# Interface substitutions in a nanobody designed against FliT

The target was the flagellar protein FliT from Burkholderiaceae: MTWTDDQLADYETALETIGNVIAIASRDITEEREKSRPDVRRIDELLELQKRLSGERRSLRIDDDAAVQKAIAAYGQIVRSSELAR

The starting nanobody, numbered sequentially along its chain, was: EVQLVESGGGLVQAGGSLRLFCAASGFSFSFYMMAWLRQAPGKRREWVALIAYGGNTNYAKSVKDRFTISRDNAKNTVSLQMNSLKPEDTAIYFCAKVDIIGGKLSLSWGQGTQVTVSS

All structures and effects on binding described here were computed predictions, and none was measured.

## Mutant 1: L50F

By the model's reckoning, L50F bound more weakly than the starting design. Leu50, in CDR2, had nestled against FliT Trp3, Leu8 and Tyr11. The mutant could not be docked with confidence, so crowding by the larger ring was only a plausible explanation.

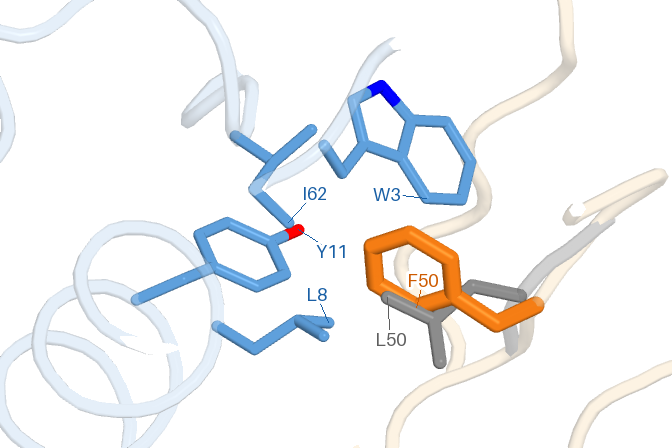
L50F overlaid on the earlier pose, with the old side chain gray, the new one orange, and FliT Trp3, Leu8, Tyr11 and Ile62 blue. Each close-up shows one of several predicted models, with close polar atoms joined by dashes; some don't hold up in repeat predictions, and the text doesn't count them.

## Mutant 2: Y59F

Y59F was predicted to be neutral for binding, and the starting design remained the current lead. Tyr59, in CDR2, had only grazed FliT Trp3, so there was probably little to lose, although the mutant gave no reliable pose to inspect.

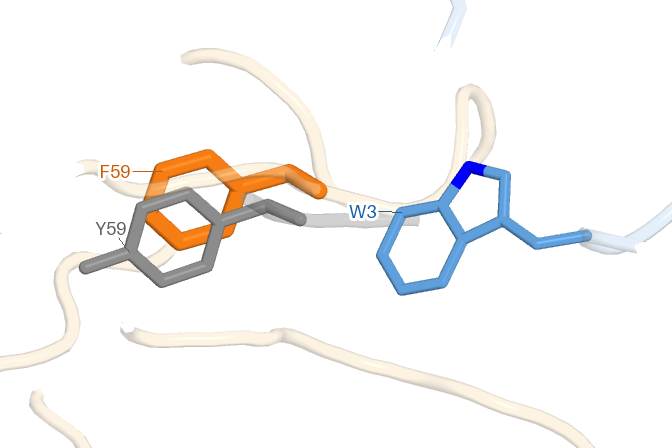
Y59F beside FliT Trp3.

## Mutant 3: N56Q

With N56Q introduced, computed binding improved, and this became the current lead. Asn56, in CDR2, had hydrogen-bonded to FliT Tyr11 and to the target backbone at Arg57, Arg58 and Leu60. Glutamine, one methylene longer, gave up those bonds and kept only the packing against Arg58. The contacts did not explain the gain.

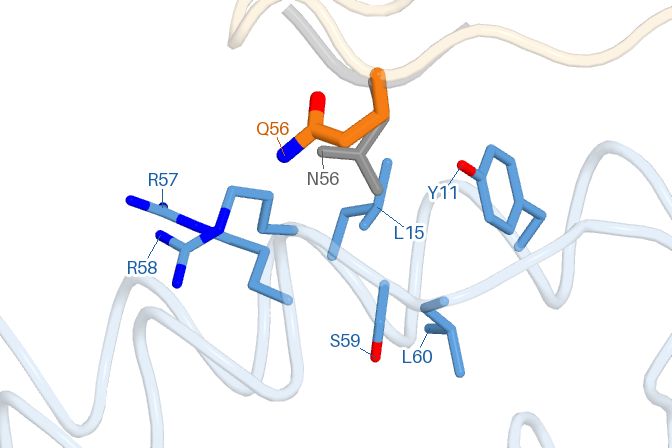
N56Q among FliT Tyr11, Arg57, Arg58 and Leu60.

## Mutant 4: Q56W+N58W+I100Y

Engineering in Q56W+N58W+I100Y gave FliT a far looser predicted partner than the current lead. Gln56 had rested on FliT Arg58, and CDR3 Ile100 on FliT Ala9 and Glu12. Asn58, in CDR2, had packed against the target's Trp3 and Ile62 while hydrogen-bonding to Tyr11 and the Ile62 backbone. No dependable pose emerged. Three aromatics may have been too bulky, but none could be blamed individually.

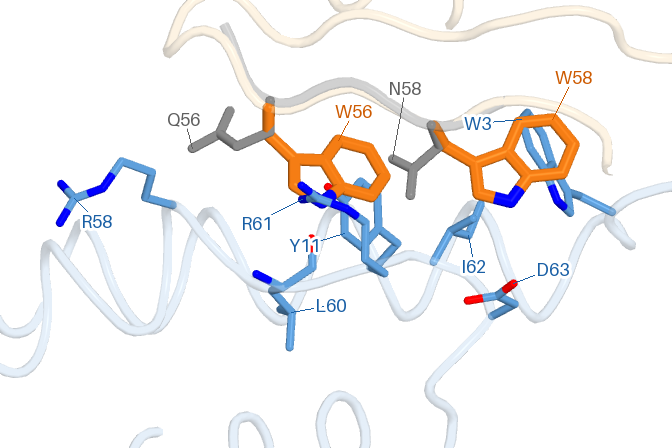
Q56W+N58W overlaid on the earlier pose, near FliT Trp3, Tyr11, Arg58 and Ile62.

## Mutant 5: G103R

The model judged G103R a stronger binder, and it was carried forward with N56Q. Gly103, in CDR3, had hardly reached FliT Ala9. Arginine packed against that alanine and formed salt bridges with FliT Asp6 and Asp10. These carboxylates lay a helical turn apart, a spacing that probably suited the broad guanidinium group. Nearby, nanobody Leu105 traded its packing on FliT Asp5 for a hydrogen bond from its own backbone.

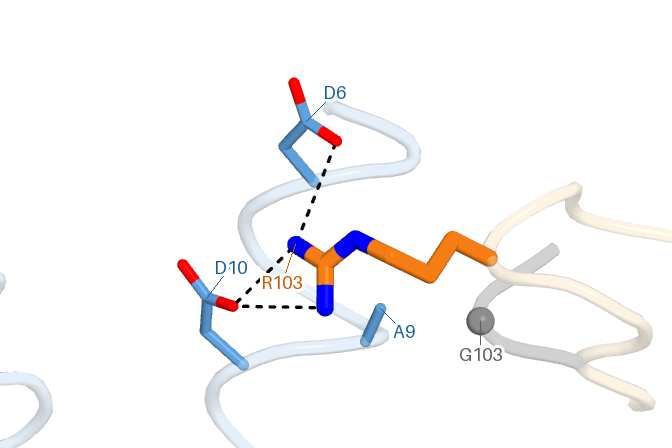
G103R beside FliT Asp6, Ala9 and Asp10.

## Mutant 6: Y59F

Y59F, now made in the Gln56 and Arg103 background, was again computed to be neutral and was not kept. Either ring merely brushed FliT Trp3, suggesting that the hydroxyl contributed little at this edge of the interface.

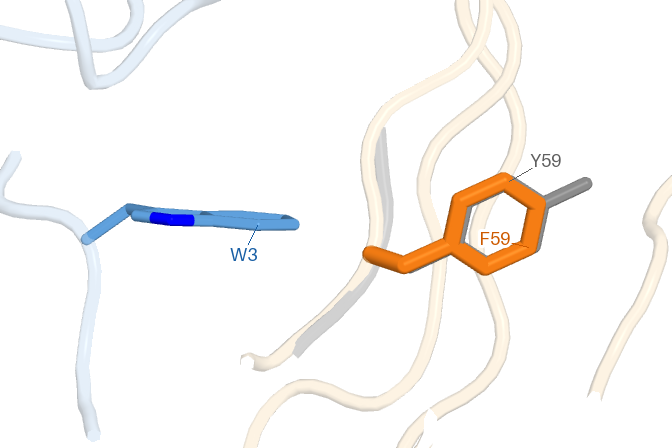
Y59F next to FliT Trp3.

## Mutant 7: L50M+Q56D+I100Y

When L50M+Q56D+I100Y went in, predicted binding weakened greatly. In the current lead, Leu50 contacted FliT Trp3, Leu8 and Tyr11, Gln56 now lay against FliT Leu15, and Ile100 covered FliT Leu8, Ala9 and Glu12. The mutant could not be placed reliably. An added carboxylate might have been unwelcome near this acidic helix, but the two packing changes could equally have been responsible.

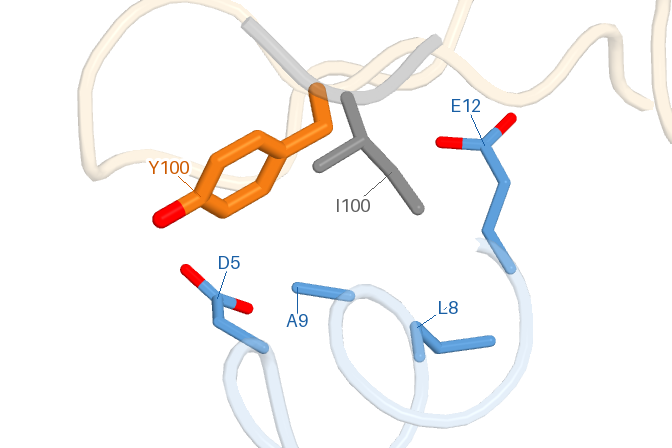
I100Y overlaid on the earlier pose, near FliT Asp5, Leu8, Ala9 and Glu12.

## Mutant 8: T57D+Y59I+I100K

T57D+Y59I+I100K made the nanobody a looser partner in the model. Asp57, in CDR2, gained a salt bridge and a backbone hydrogen bond to FliT Arg61, while Ile59 stayed marginal to FliT Trp3. Lys100 paired with FliT Glu16 but left Leu8.

Elsewhere, nanobody Met33 gained packing on FliT Tyr11 and Glu12, and Gln56 exchanged FliT Leu15 for the Arg57 backbone. Arg103 came off FliT Ala9, and Leu105 lost its bond to FliT Asp5. The new ion pairs apparently did not repay these losses, perhaps because charged groups must shed water to pair.

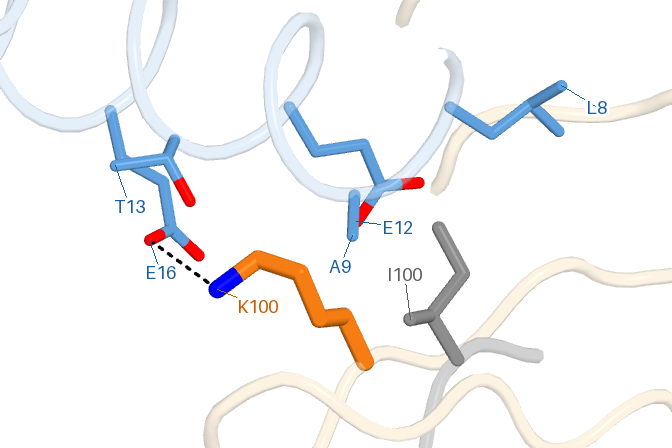
I100K beside FliT Leu8, Ala9, Glu12 and Glu16.

## Mutant 9: L50P+N58L+R103K

By the model's estimate, L50P+N58L+R103K was a much weaker binder than the current lead. Pro50 kept FliT Trp3 and Leu8 but lost Tyr11. Leu58 packed against FliT Trp3, Tyr11 and Ile62 but could not reproduce the asparagine's hydrogen bonds, and Lys103 scarcely reached FliT Asp6, Ala9 or Asp10. A few new packing contacts elsewhere evidently did not compensate, and the damage could not be assigned to one substitution.

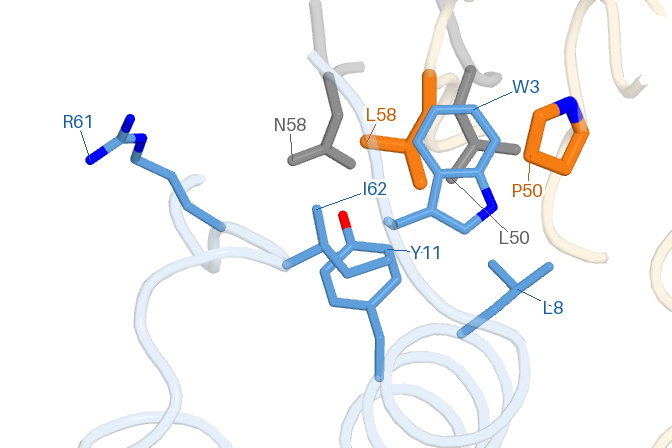
L50P+N58L among FliT Trp3, Leu8, Tyr11, Arg61 and Ile62.

## Mutant 10: R103L

R103L was predicted to be highly detrimental to binding. No trustworthy pose was obtained, but leucine could not have replaced the arginine's salt bridges to FliT Asp6 and Asp10. A hydrophobic side chain was probably a poor neighbour for those carboxylates.

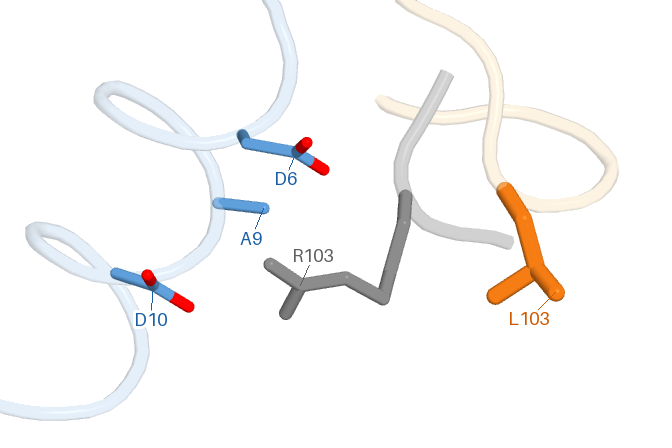
R103L overlaid on the earlier pose, near FliT Asp6, Ala9 and Asp10.

## Mutant 11: R103K

With R103K introduced alone, modelled binding weakened. Lysine kept the packing on FliT Ala9 and the bridge to Asp10 but lost Asp6, while nanobody Leu105 went from hydrogen-bonding to FliT Asp5 back to packing on it. Positive charge seemed to supply only part of the benefit, with arginine's wider head group better able to span both aspartates.

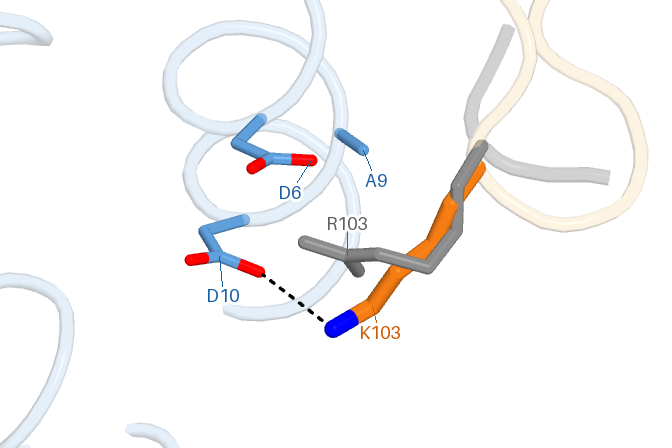
R103K beside FliT Asp6, Ala9 and Asp10.

## Mutant 12: L50W+Q56M+I100Y

L50W+Q56M+I100Y was expected to give FliT a far looser partner. It replaced the side chains lying on the target's Trp3, Leu8 and Tyr11 patch, on Leu15, and on the helix from Leu8 to Glu12, and the docking became uncertain. Excess bulk was a reasonable guess. Tyr100 had now appeared in three poorly ranked combinations, though never alone.

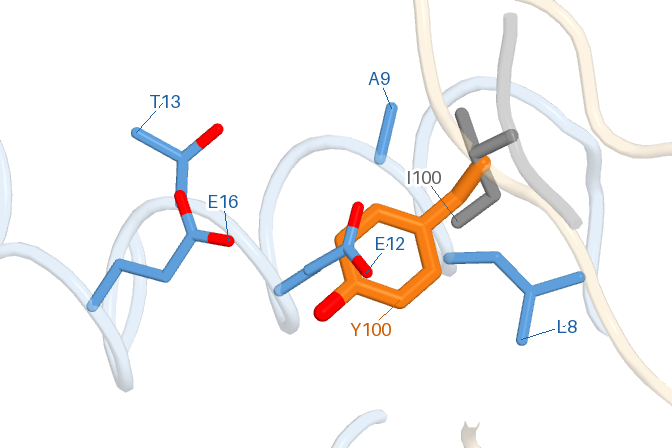
I100Y overlaid on the earlier pose, near FliT Leu8, Ala9, Glu12 and Glu16.

## Mutant 13: N58R

The model rated N58R a far weaker binder than the current lead. Asn58 had fitted among FliT Trp3, Arg61 and Ile62, hydrogen-bonding to Tyr11 and the Ile62 backbone. Without a credible mutant pose the cause remained an inference: arginine was probably too long for this niche, and would have brought like charge near FliT Arg61.

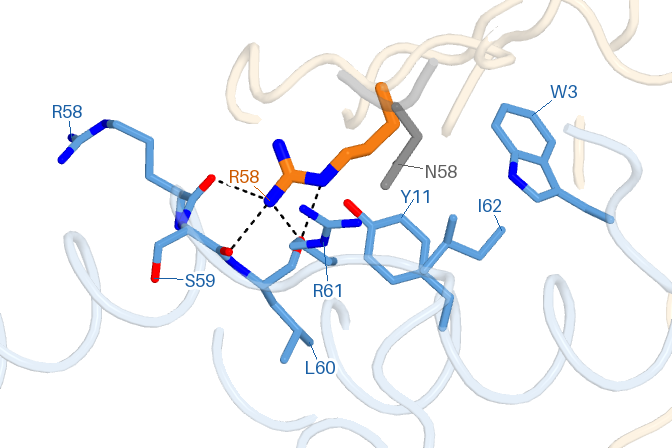
N58R among FliT Trp3, Tyr11, Arg61 and Ile62.

## Mutant 14: R103Y

R103Y was computed to be severely harmful to binding, and its pose was unresolved. Tyrosine offered size and a hydroxyl, but no charge to pair with FliT Asp6 and Asp10. Together with the leucine and lysine results, this suggested that simply filling the space was not enough.

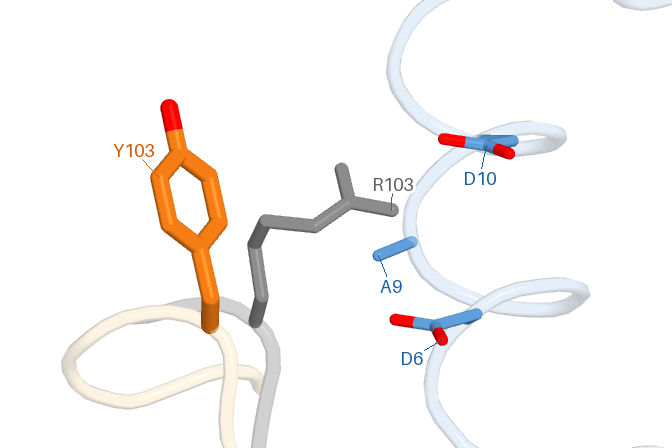
R103Y overlaid on the earlier pose, near FliT Asp6, Ala9 and Asp10.

## Mutant 15: Q56I

Introducing Q56I lowered predicted binding. Glutamine had leaned on FliT Leu15, whereas isoleucine lay against FliT Arg57 and Arg58. Nanobody Tyr53 picked up FliT Leu15 and the Glu16 backbone, and Leu50 exchanged FliT Leu8 for Ile62. The branched, nonpolar side chain may have seated CDR2 less favourably than the long, flexible amide.

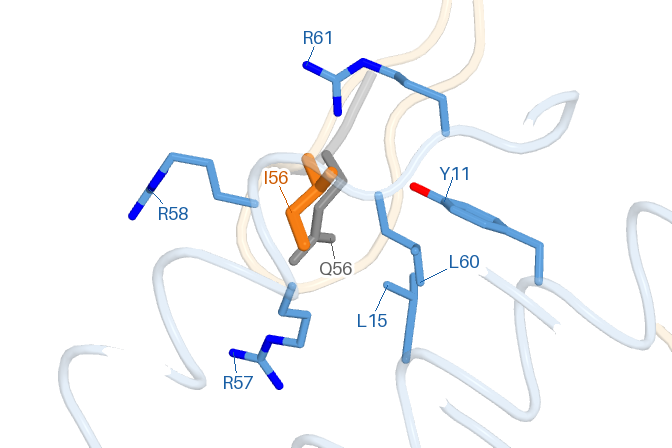
Q56I among FliT Tyr11, Leu15, Arg57 and Arg58.

## Mutant 16: A52T

A52T left the nanobody an essentially unchanged partner in the prediction and was not retained. In CDR2, threonine turned a glancing contact with FliT Leu15 into proper packing, but nanobody Leu50 lost touch with FliT Leu8. The two effects may have cancelled.

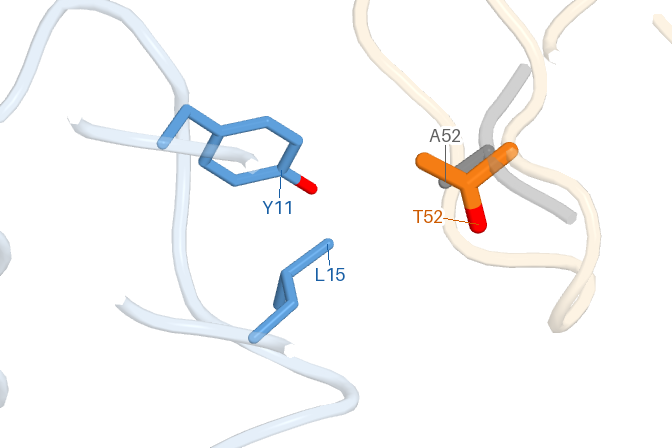
A52T beside FliT Tyr11 and Leu15.

## Mutant 17: Y53K+I100V+L105A

By the model's reckoning, Y53K+I100V+L105A was a stronger binder, and all three substitutions joined the current lead. In CDR2, Lys53 only skimmed FliT Glu16, to which the tyrosine had hydrogen-bonded. In CDR3, Val100 kept FliT Leu8 and Ala9 but released Glu12. Ala105 packed on FliT Asp5, giving up the leucine's backbone bond to it and its contact with Leu8.

Elsewhere, CDR1 Met33 reached FliT Glu12, and framework Glu46 and Trp47 hydrogen-bonded to the backbone of FliT Met1. Smaller CDR3 side chains may have let the target settle against the framework, but no substitution could be credited alone.

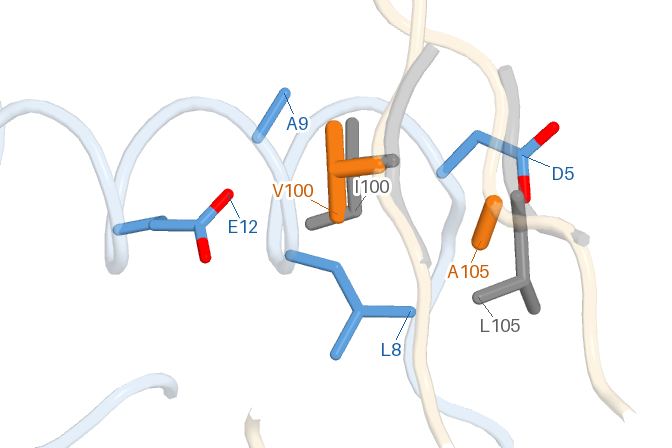
I100V+L105A beside FliT Asp5, Leu8, Ala9 and Glu12.

## Mutant 18: V98A

V98A was predicted to be detrimental relative to the current lead. Val98, in CDR3, had packed against FliT Leu8, whereas alanine made no consistent target contact. Val100 also lost Leu8, and framework Glu46 and Ala60 let go of FliT Met1. The valine therefore seemed to support more of the interface than it touched directly.

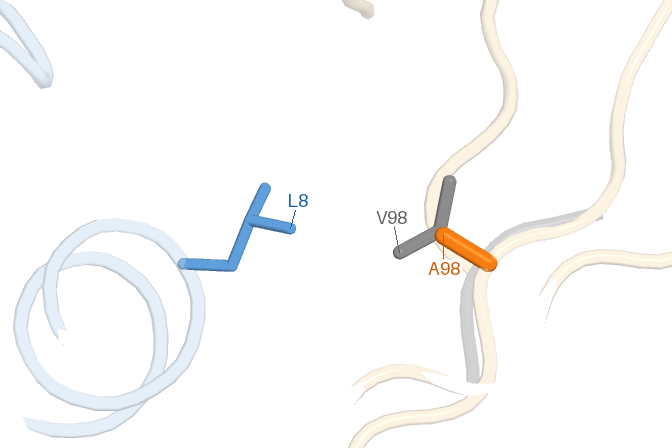
V98A beside FliT Leu8.

## Mutant 19: M33H+Q56N+R103G

With M33H+Q56N+R103G introduced, computed binding fell sharply. His33 barely reached FliT Glu12, Asn56 replaced packing on FliT Leu15 and Arg57 with a bond to the Arg57 backbone, and Gly103 forfeited both aspartate bridges. The framework's hydrogen bonds to FliT Met1 also disappeared, although Lys53 paired with FliT Glu12. Undoing two individually favourable substitutions probably explained much of the drop, leaving the histidine's share unknown.

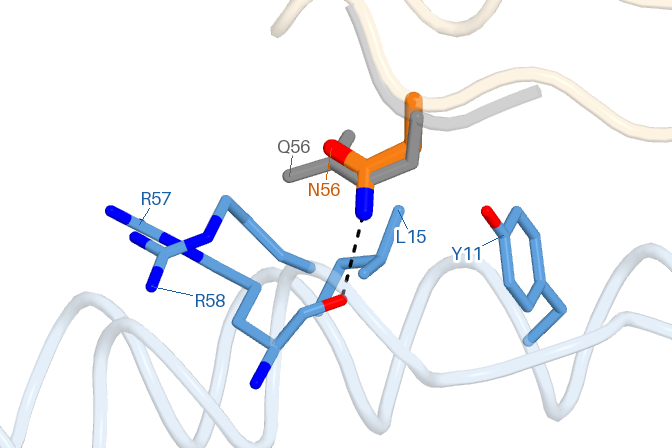
Q56N among FliT Tyr11, Leu15, Arg57 and Arg58.

## The resulting design

The best design was mutant 17, carrying Y53K+N56Q+I100V+G103R+L105A: EVQLVESGGGLVQAGGSLRLFCAASGFSFSFYMMAWLRQAPGKRREWVALIAKGGQTNYAKSVKDRFTISRDNAKNTVSLQMNSLKPEDTAIYFCAKVDVIGRKASLSWGQGTQVTVSS

It was predicted to bind far better than the starting nanobody, with moderate confidence in the modelled interface.

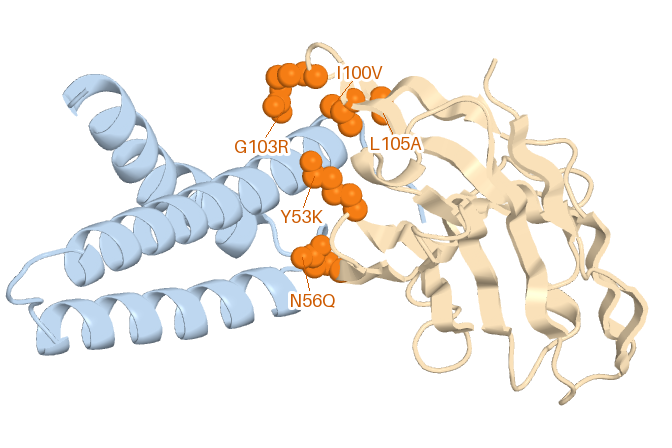
The final complex, with FliT pale blue, the nanobody pale orange, and side chains that differ from the start as orange spheres.

## What FliT favoured in a binder

The predictions most clearly favoured arginine at nanobody position 103, spanning FliT Asp6 and Asp10. They also favoured a compact amide, Asn58, bonded to FliT Tyr11 and the Ile62 backbone, and glutamine over asparagine or isoleucine at position 56.

Around FliT Trp3, Leu8 and Tyr11, the preferred nanobody surface was hydrophobic, built from Leu50, Val98 and framework Trp47, which was never varied. The small Val100 and Ala105 were favoured as a set with Lys53, while positions 52 and 59 tolerated modest changes without benefit.

The predictions argued against uncharged residues at nanobody position 103, an aromatic ring at 50, arginine at 58, trimming Val98, and adding several bulky side chains together. Extra hydrogen bonds or salt bridges did not guarantee better predicted binding when they came at the cost of existing contacts.